A pocket lined with hydrophobic side chains and rimmed by charged and polar ones poses a double problem: a binder must cover the nonpolar surface without stranding polar groups away from water. The target here, a bacterial peptidyl-prolyl cis-trans isomerase, presented such a site to a 77-residue minibinder. All structures and binding outcomes were computed, not measured.

Target sequence: MSKQVQFETTAGTIVIELDAERAPVTVANFLDYVKKGHYDGTIFHRVIKGFMIQGGGFEPGMKQKPTGEGIENEAKNGLRNQRYTLAMARTSDPHSASAQFFINTSDNGFLDNDRAQDGWGYAVFGKVVSGTEVVDLIERARTGRNGGHNDVPLEDVRIDRATEVV

Starting binder: EVEEEDEIEVKGKRYKRAIYAPGQKATKEALEALKEIIKENAEELIKEAESDIDLGNLVVLRVGGYLFIVFLEEIKQ

Predicted structure:
Amino acid sequence: MSKQVQFETTAGTIVIELDAERAPVTVANFLDYVKKGHYDGTIFHRVIKGFMIQGGGFEPGMKQKPTGEGIENEAKNGLRNQRYTLAMARTSDPHSASAQFFINTSDNGFLDNDRAQDGWGYAVFGKVVSGTEVVDLIERARTGRNGGHNDVPLEDVRIDRATEVV
Amino acid sequence: EVEEEDEIEVKGKRYKRAIYAPGQKATKEALEALKEIIKENAEELIKEAESDIDLGNLVVLRVGGYLFIVFLEEIKQ
Repeated sequence: MSKQVQFETTAGTIVIELDAERAPVTVANFLDYVKKGHYDGTIFHRVIKGFMIQGGGFEPGMKQKPTGEGIENEAKNGLRNQRYTLAMARTSDPHSASAQFFINTSDNGFLDNDRAQDGWGYAVFGKVVSGTEVVDLIERARTGRNGGHNDVPLEDVRIDRATEVV
Repeated sequence: EVEEEDEIEVKGKRYKRAIYAPGQKATKEALEALKEIIKENAEELIKEAESDIDLGNLVVLRVGGYLFIVFLEEIKQ
């Protein structure tokens, strides 16, 4: 059964289809954060044209939002970091993803489990099924340095509301 | 695709370095310029790679009209 999440953003609406069959732990974790309102009011805090857009961890002013325990990395699931797929961001510990995600804006095969230098890569768990033009608009945002962070949009791109589509 | 993989040493610690240029093959000139920037700024770039920016172990640099993704992973003894 395919599940969808809608992001209402200041740049427009993005709809994501989740792959619970291939990324069951990741999708369950992502949906838990959606249901408890974690993504509401967060921003796309890191935007790198030609690579990806990243969100889910910070509120305006680069205020980091608290998260729970990291989850196992499901990057061995056979899904590829292709343009418009979603994957979990994480620290250097491959099993540290919690809430932050990124949307690939290029085919980033070097992030896949079988190619990544750390032997793990990044777990894809879904894809954009509506609003790829909104993703592209966000990708073109002007960016700069903010409080020790690079590639931060100069004007916030905020997720106003994240909801499961039922 | 990987442009180059090697090792670098910064303040007595060793790091694996992998350089990628997504979307296009980088010129030799751009790769050499990138390596010089990394050499001149290694300590700061490693702090960025180890920080709370949540793709872990990677730094993004724009050099010579190219976007470079650089993985820096400490080789523990």

In this first lead, a binder loop set Leu55 among target Phe51, Met52, Ala89, Phe102 and Tyr122, while the binder's strands covered target Ile48 and Phe110.

## Variant 1: E44D

E44D shortened an acid in the binder's helix that had no steady target contact. Predicted binding was essentially unchanged. Aspartate made no lasting contact either, and the starting design remained the current lead.

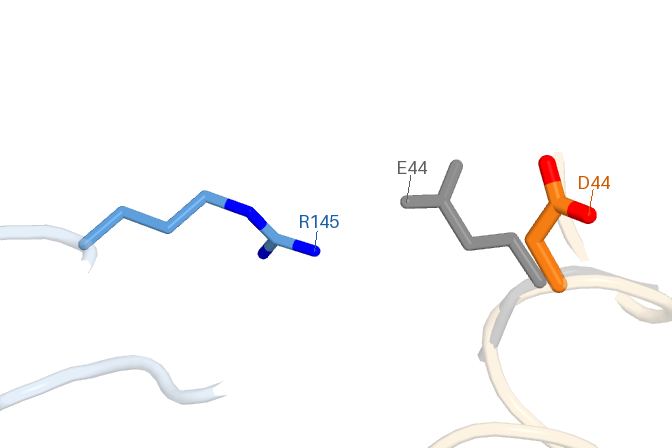
E44D near target Arg145, with the old side chain gray, the new one orange and target residues blue. Only one of the repeated predictions is pictured each time, with dashes for its possible hydrogen bonds; the text counts only contacts that most of the models share.

## Variant 2: D52K and I69F

D52K reversed the charge of a loop residue without a steady partner, and I69F enlarged a strand residue lying against target Phe51 and Phe110. The pair was computed to be neutral and was not kept. Phe69 retained both neighbors, while Lys52 reached target Gly148 and His149. Hydrogen bonds lost by binder Glu48 and Asp54 may have offset the gains.

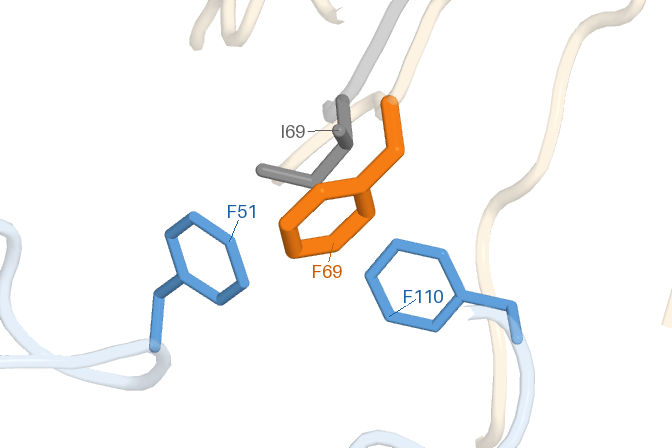
I69F beside target Phe51 and Phe110.

## Variant 3: Y20F and E73V

Y20F removed the hydroxyl from a ring resting on target Phe110; E73V replaced an acid that grazed target Asp118. The variant matched the current lead in silico without displacing it. Phe20 preserved the ring contact, and Val73 settled against target Gln117 and Asp118, suggesting that neither polar group was essential here.

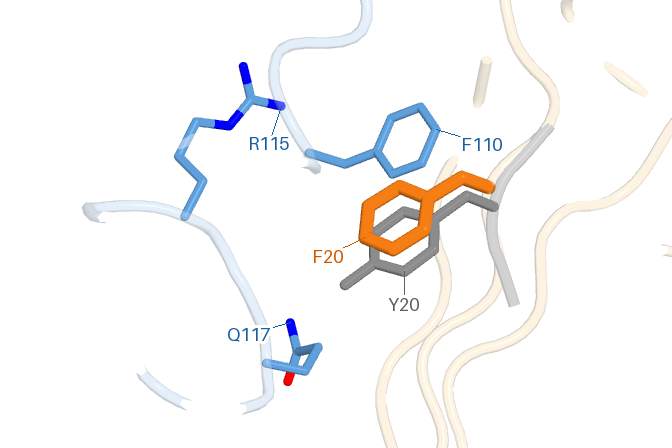
Y20F with target Phe110, Arg115 and Gln117.

## Variant 4: D52L

D52L made the unpartnered loop aspartate hydrophobic. Binding was predicted to stay about level, so the lead stood. Leucine only brushed target Thr91, probably burying too little surface to matter.

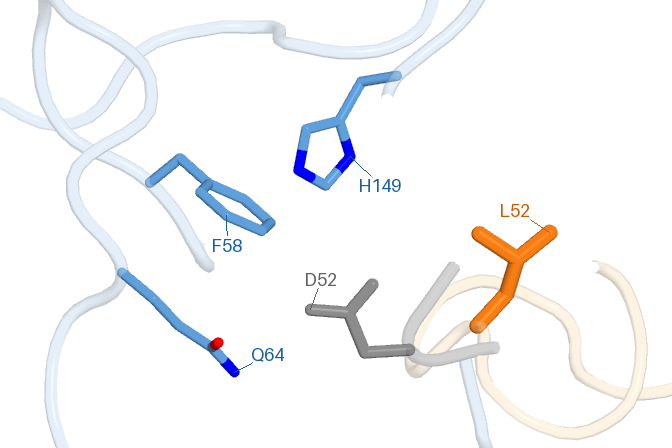
D52L with target Phe58, Gln64 and His149.

## Variant 5: E48L and L58G

E48L removed a helix carboxylate that formed a salt bridge with target Arg145 and a hydrogen bond with Asn150. L58G deleted a strand side chain that scarcely reached target Arg46. The pair was predicted to impair binding severely and was discarded. No reliable bound arrangement emerged; lost polar contacts, a loosened binder strand or both could have been responsible.

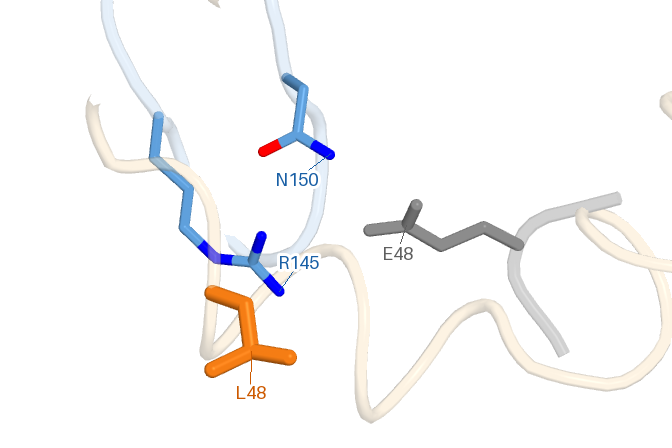
E48L, overlaid on the earlier design's pose, with target Arg145 and Asn150.

## Variant 6: F71Y

F71Y added a hydroxyl to a strand residue in contact with target Phe110. It was predicted to improve binding greatly and became the current lead. Tyr71 now lay against target Gln117, which also gained hydrogen bonds from binder Glu5 and Lys16, although binder Asp54 lost its bonds to target Arg90 and Gln100. The more polar ring plausibly suited this rim and helped organize contacts around the glutamine.

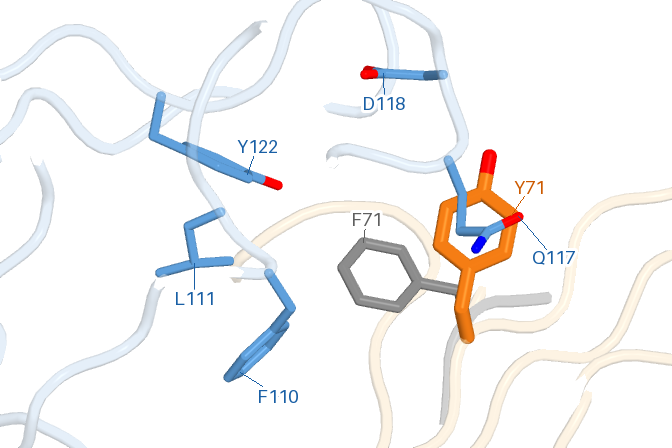
F71Y among target Phe110, Leu111, Gln117, Asp118 and Tyr122.

## Variant 7: E5Q

E5Q neutralized the strand residue newly hydrogen-bonded to target Gln117. The computed effect was negligible, and Glu5 stayed. The amide made the same contact, which evidently needed no charge.

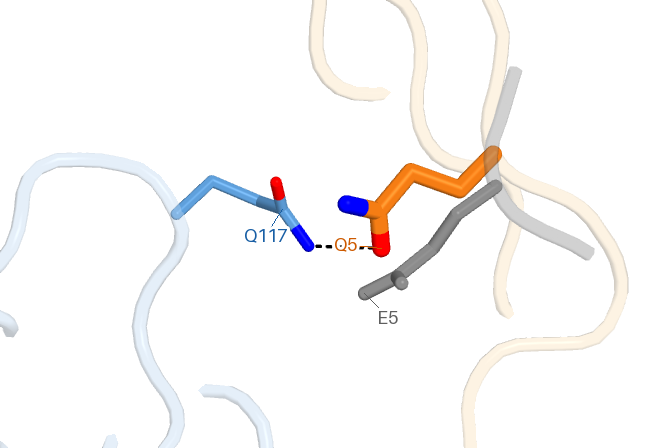
E5Q beside target Gln117.

## Variant 8: V60T and L67Y

V60T and L67Y added polarity to two strand positions covering target Ile48, with Leu67 also touching Gly50. The variant was expected to be a much weaker binder and was dropped. Yet Thr60 hydrogen-bonded to target Asp151, and Tyr67 to the backbone of Lys49 and Gly50, while binder Arg62 lost its bond to Lys49. The new bonds may not have repaid the cost of desolvating hydroxyls or fitting a larger ring.

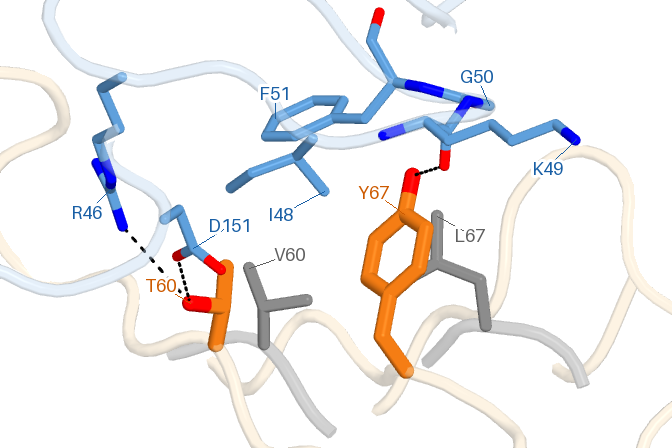
L67Y and V60T around target Ile48, Lys49, Gly50 and Asp151.

## Variant 9: L55I

L55I moved the branch point of the side chain nestled among target Phe51, Ala89, Phe102 and Tyr122. It underperformed in silico, so leucine was retained. Isoleucine gained target Met52 but lost Phe51 and Ala89, suggesting that the pocket discriminated by shape as well as hydrophobicity.

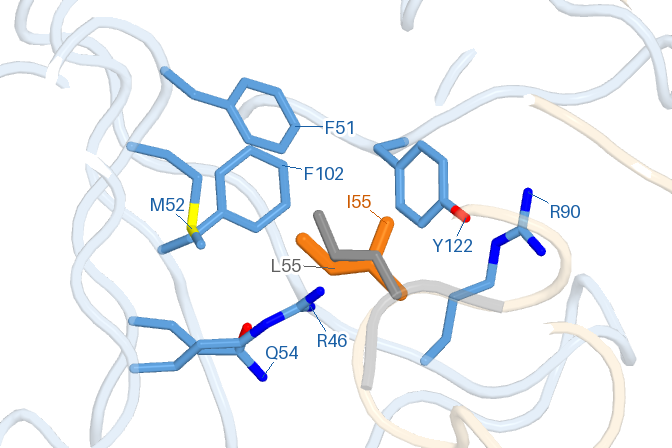
L55I with target Phe51, Met52, Phe102 and Tyr122.

## Variant 10: Y20Q and G56T

Y20Q replaced the ring that touched target Phe110 and hydrogen-bonded to Gln117. G56T added a side chain where the loop backbone bonded to target Arg90 and Tyr122. Together they were computed to be highly unfavorable and were not adopted. Gln20 still met Phe110 but lost Gln117; Thr56 kept Arg90 and exchanged Tyr122 for Arg46. Either reduced aromatic contact or a strained loop might explain the decline.

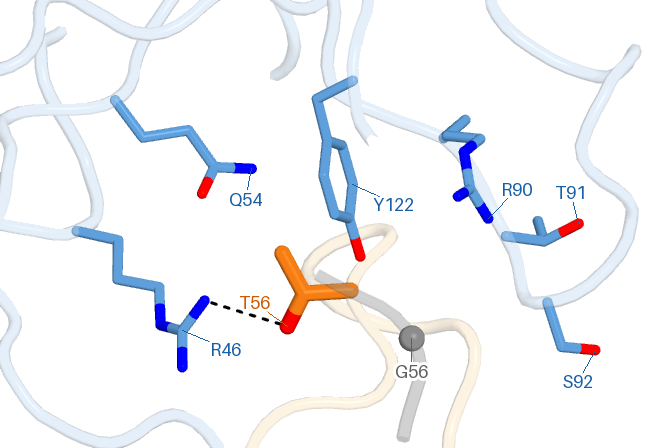
G56T with target Arg46, Arg90 and Tyr122.

## Variant 11: R62V and L67W

R62V removed a hydrogen bond to the backbone of target Lys49, and L67W enlarged the residue over Ile48 and Gly50. Predicted binding fell sharply, leaving the lead in place. Val62 found no steady partner, whereas Trp67 added target Phe51 and bonded to the Lys49 backbone itself. As in variant 8, a large ring at 67 coincided with loss of the arginine's bond, but neither variant isolated the cause.

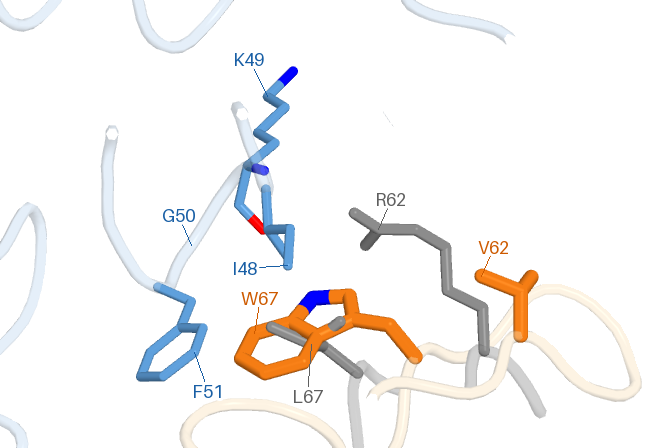
L67W and R62V near target Ile48, Lys49, Gly50 and Phe51.

## Variant 12: L58D

L58D introduced a charge where leucine lightly touched target Leu111 and Tyr122. It underperformed by a wide margin in silico and was set aside. Aspartate made the same faint contacts, so these explained little. Leucine may have supported the binder's own strand and adjoining loop, which would also fit the result with L58G.

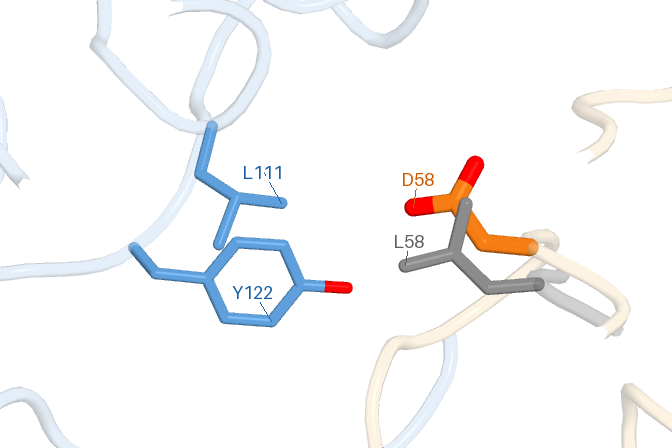
L58D near target Leu111 and Tyr122.

## Variant 13: D54I

D54I removed a loop residue's salt bridge with target Arg46. Binding was expected to be much the same, and the lead was unchanged. Isoleucine merely skimmed target Gln54, Ala89 and Arg90. The salt bridge appeared dispensable, perhaps offset by a new one between binder Arg62 and target Asp151.

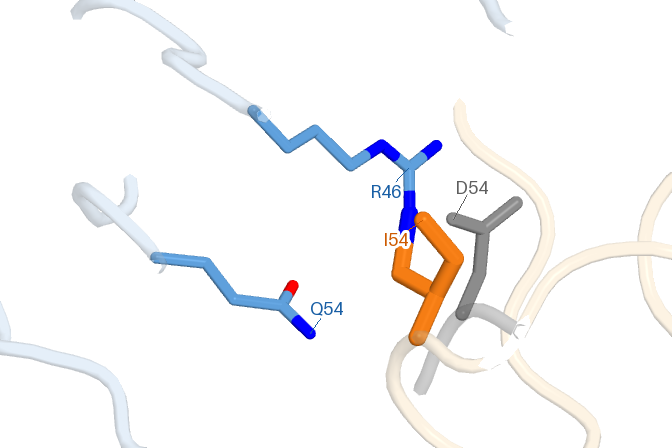
D54I beside target Arg46 and Gln54.

## Variant 14: D54G and G56P

D54G deleted the same Arg46 partner, while G56P replaced the glycine whose backbone bonded to target Arg90 and Tyr122. The pair was computed to be favorable and became the current lead. Gly54 took over the backbone bond to Arg90, Pro56 rested on target Thr91 and Ser92, and the backbone of binder Ile53 bonded to target Gln54. Flexibility before Leu55 and rigidity after it may have seated the loop better, though the two contributions could not be separated.

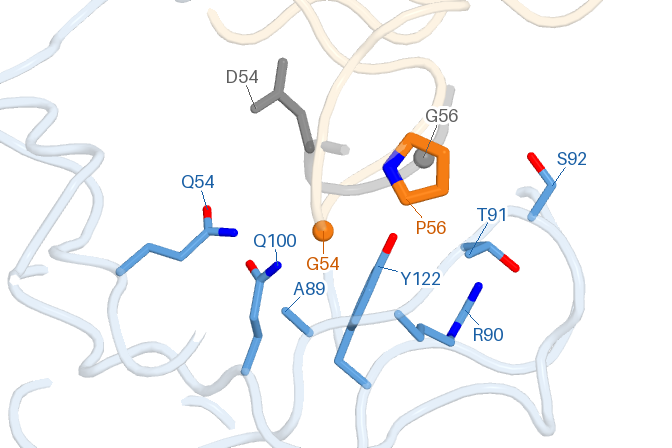
D54G and G56P with target Gln54, Arg90, Thr91 and Ser92.

## Variant 15: V60P

V60P placed proline at the strand position touching target Ile48. The variant outperformed the current lead in silico and replaced it. Pro60 kept that contact, while binder Leu67 gained target Phe51 and binder Ile53 met Arg46. Proline may have adjusted the backbone while keeping the patch nonpolar, outweighing a new approach of like charges between binder Glu48 and target Asp151.

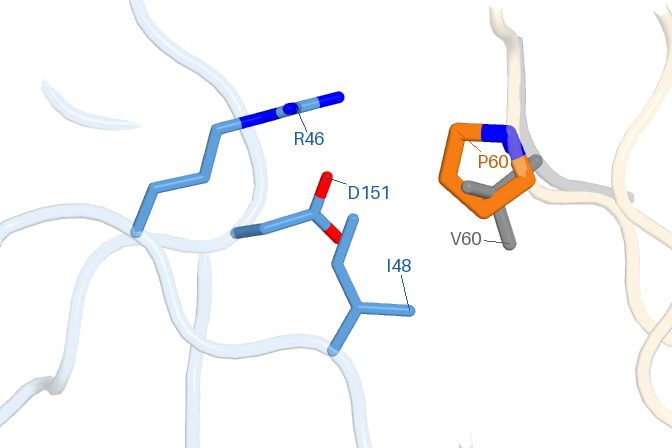
V60P with target Arg46, Ile48 and Asp151.

## Variant 16: E48Y and L55F

E48Y replaced the acid bonded to target Asn150 and close to Asp151. L55F enlarged the residue contacting target Phe51, Phe102 and Tyr122. The combination was predicted to impair binding and was not retained. Tyr48 bonded to target Arg46 instead, and Phe55 added Met52 and Leu111, but binder Ile53 lost its contacts with target Arg46 and Gln54. The bulkier ring may have displaced the loop, although E48Y could equally have been responsible.

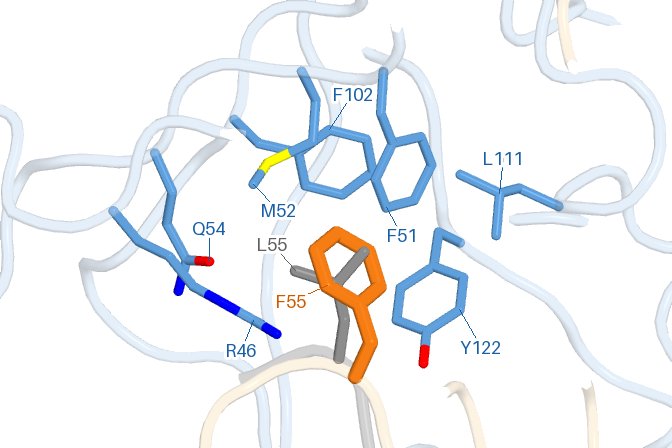
L55F among target Phe51, Met52, Phe102, Leu111 and Tyr122.

## What the site asked of a binder

The best design was variant 15, carrying D54G, G56P, V60P and F71Y. It had a confidently modelled interface and was expected to be a far stronger binder than the starting design.

Final binder: EVEEEDEIEVKGKRYKRAIYAPGQKATKEALEALKEIIKENAEELIKEAESDIGLPNLVPLRVGGYLFIVYLEEIKQ

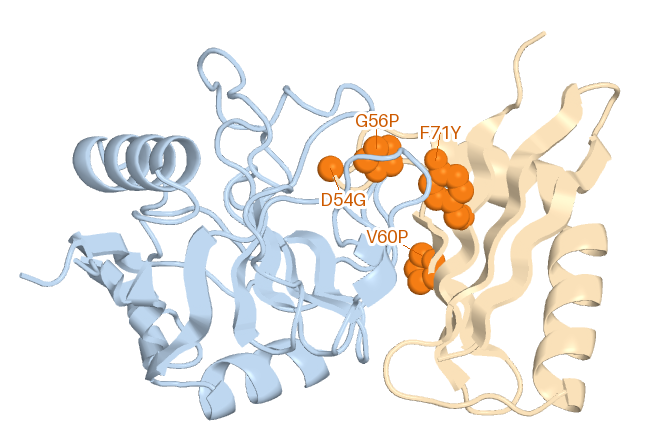
The final complex, with the target pale blue, the binder pale orange and side chains that differ from the start as orange spheres.

The predictions favored leucine at binder position 55, in the pocket of target Phe51, Phe102 and Tyr122, flanked by Gly54 bonding to the Arg90 backbone and Pro56 lying on Thr91 and Ser92. They favored nonpolar cover of target Ile48 by binder Pro60 and Leu67, and of target Phe110 by binder Tyr20, Pro22 and Ile69. At the rim, they preferred binder Tyr71 against target Gln117, with hydrogen-bonding partners at 5 and 16.

The clearest things to avoid were isoleucine at binder position 55 and aspartate at 58. Large aromatics at 55 or 67, threonine at 56 or 60, glutamine at 20, and loss of Glu48 or Arg62 were suspect, but appeared only in paired substitutions. Additional contacts alone did not ensure better predicted binding.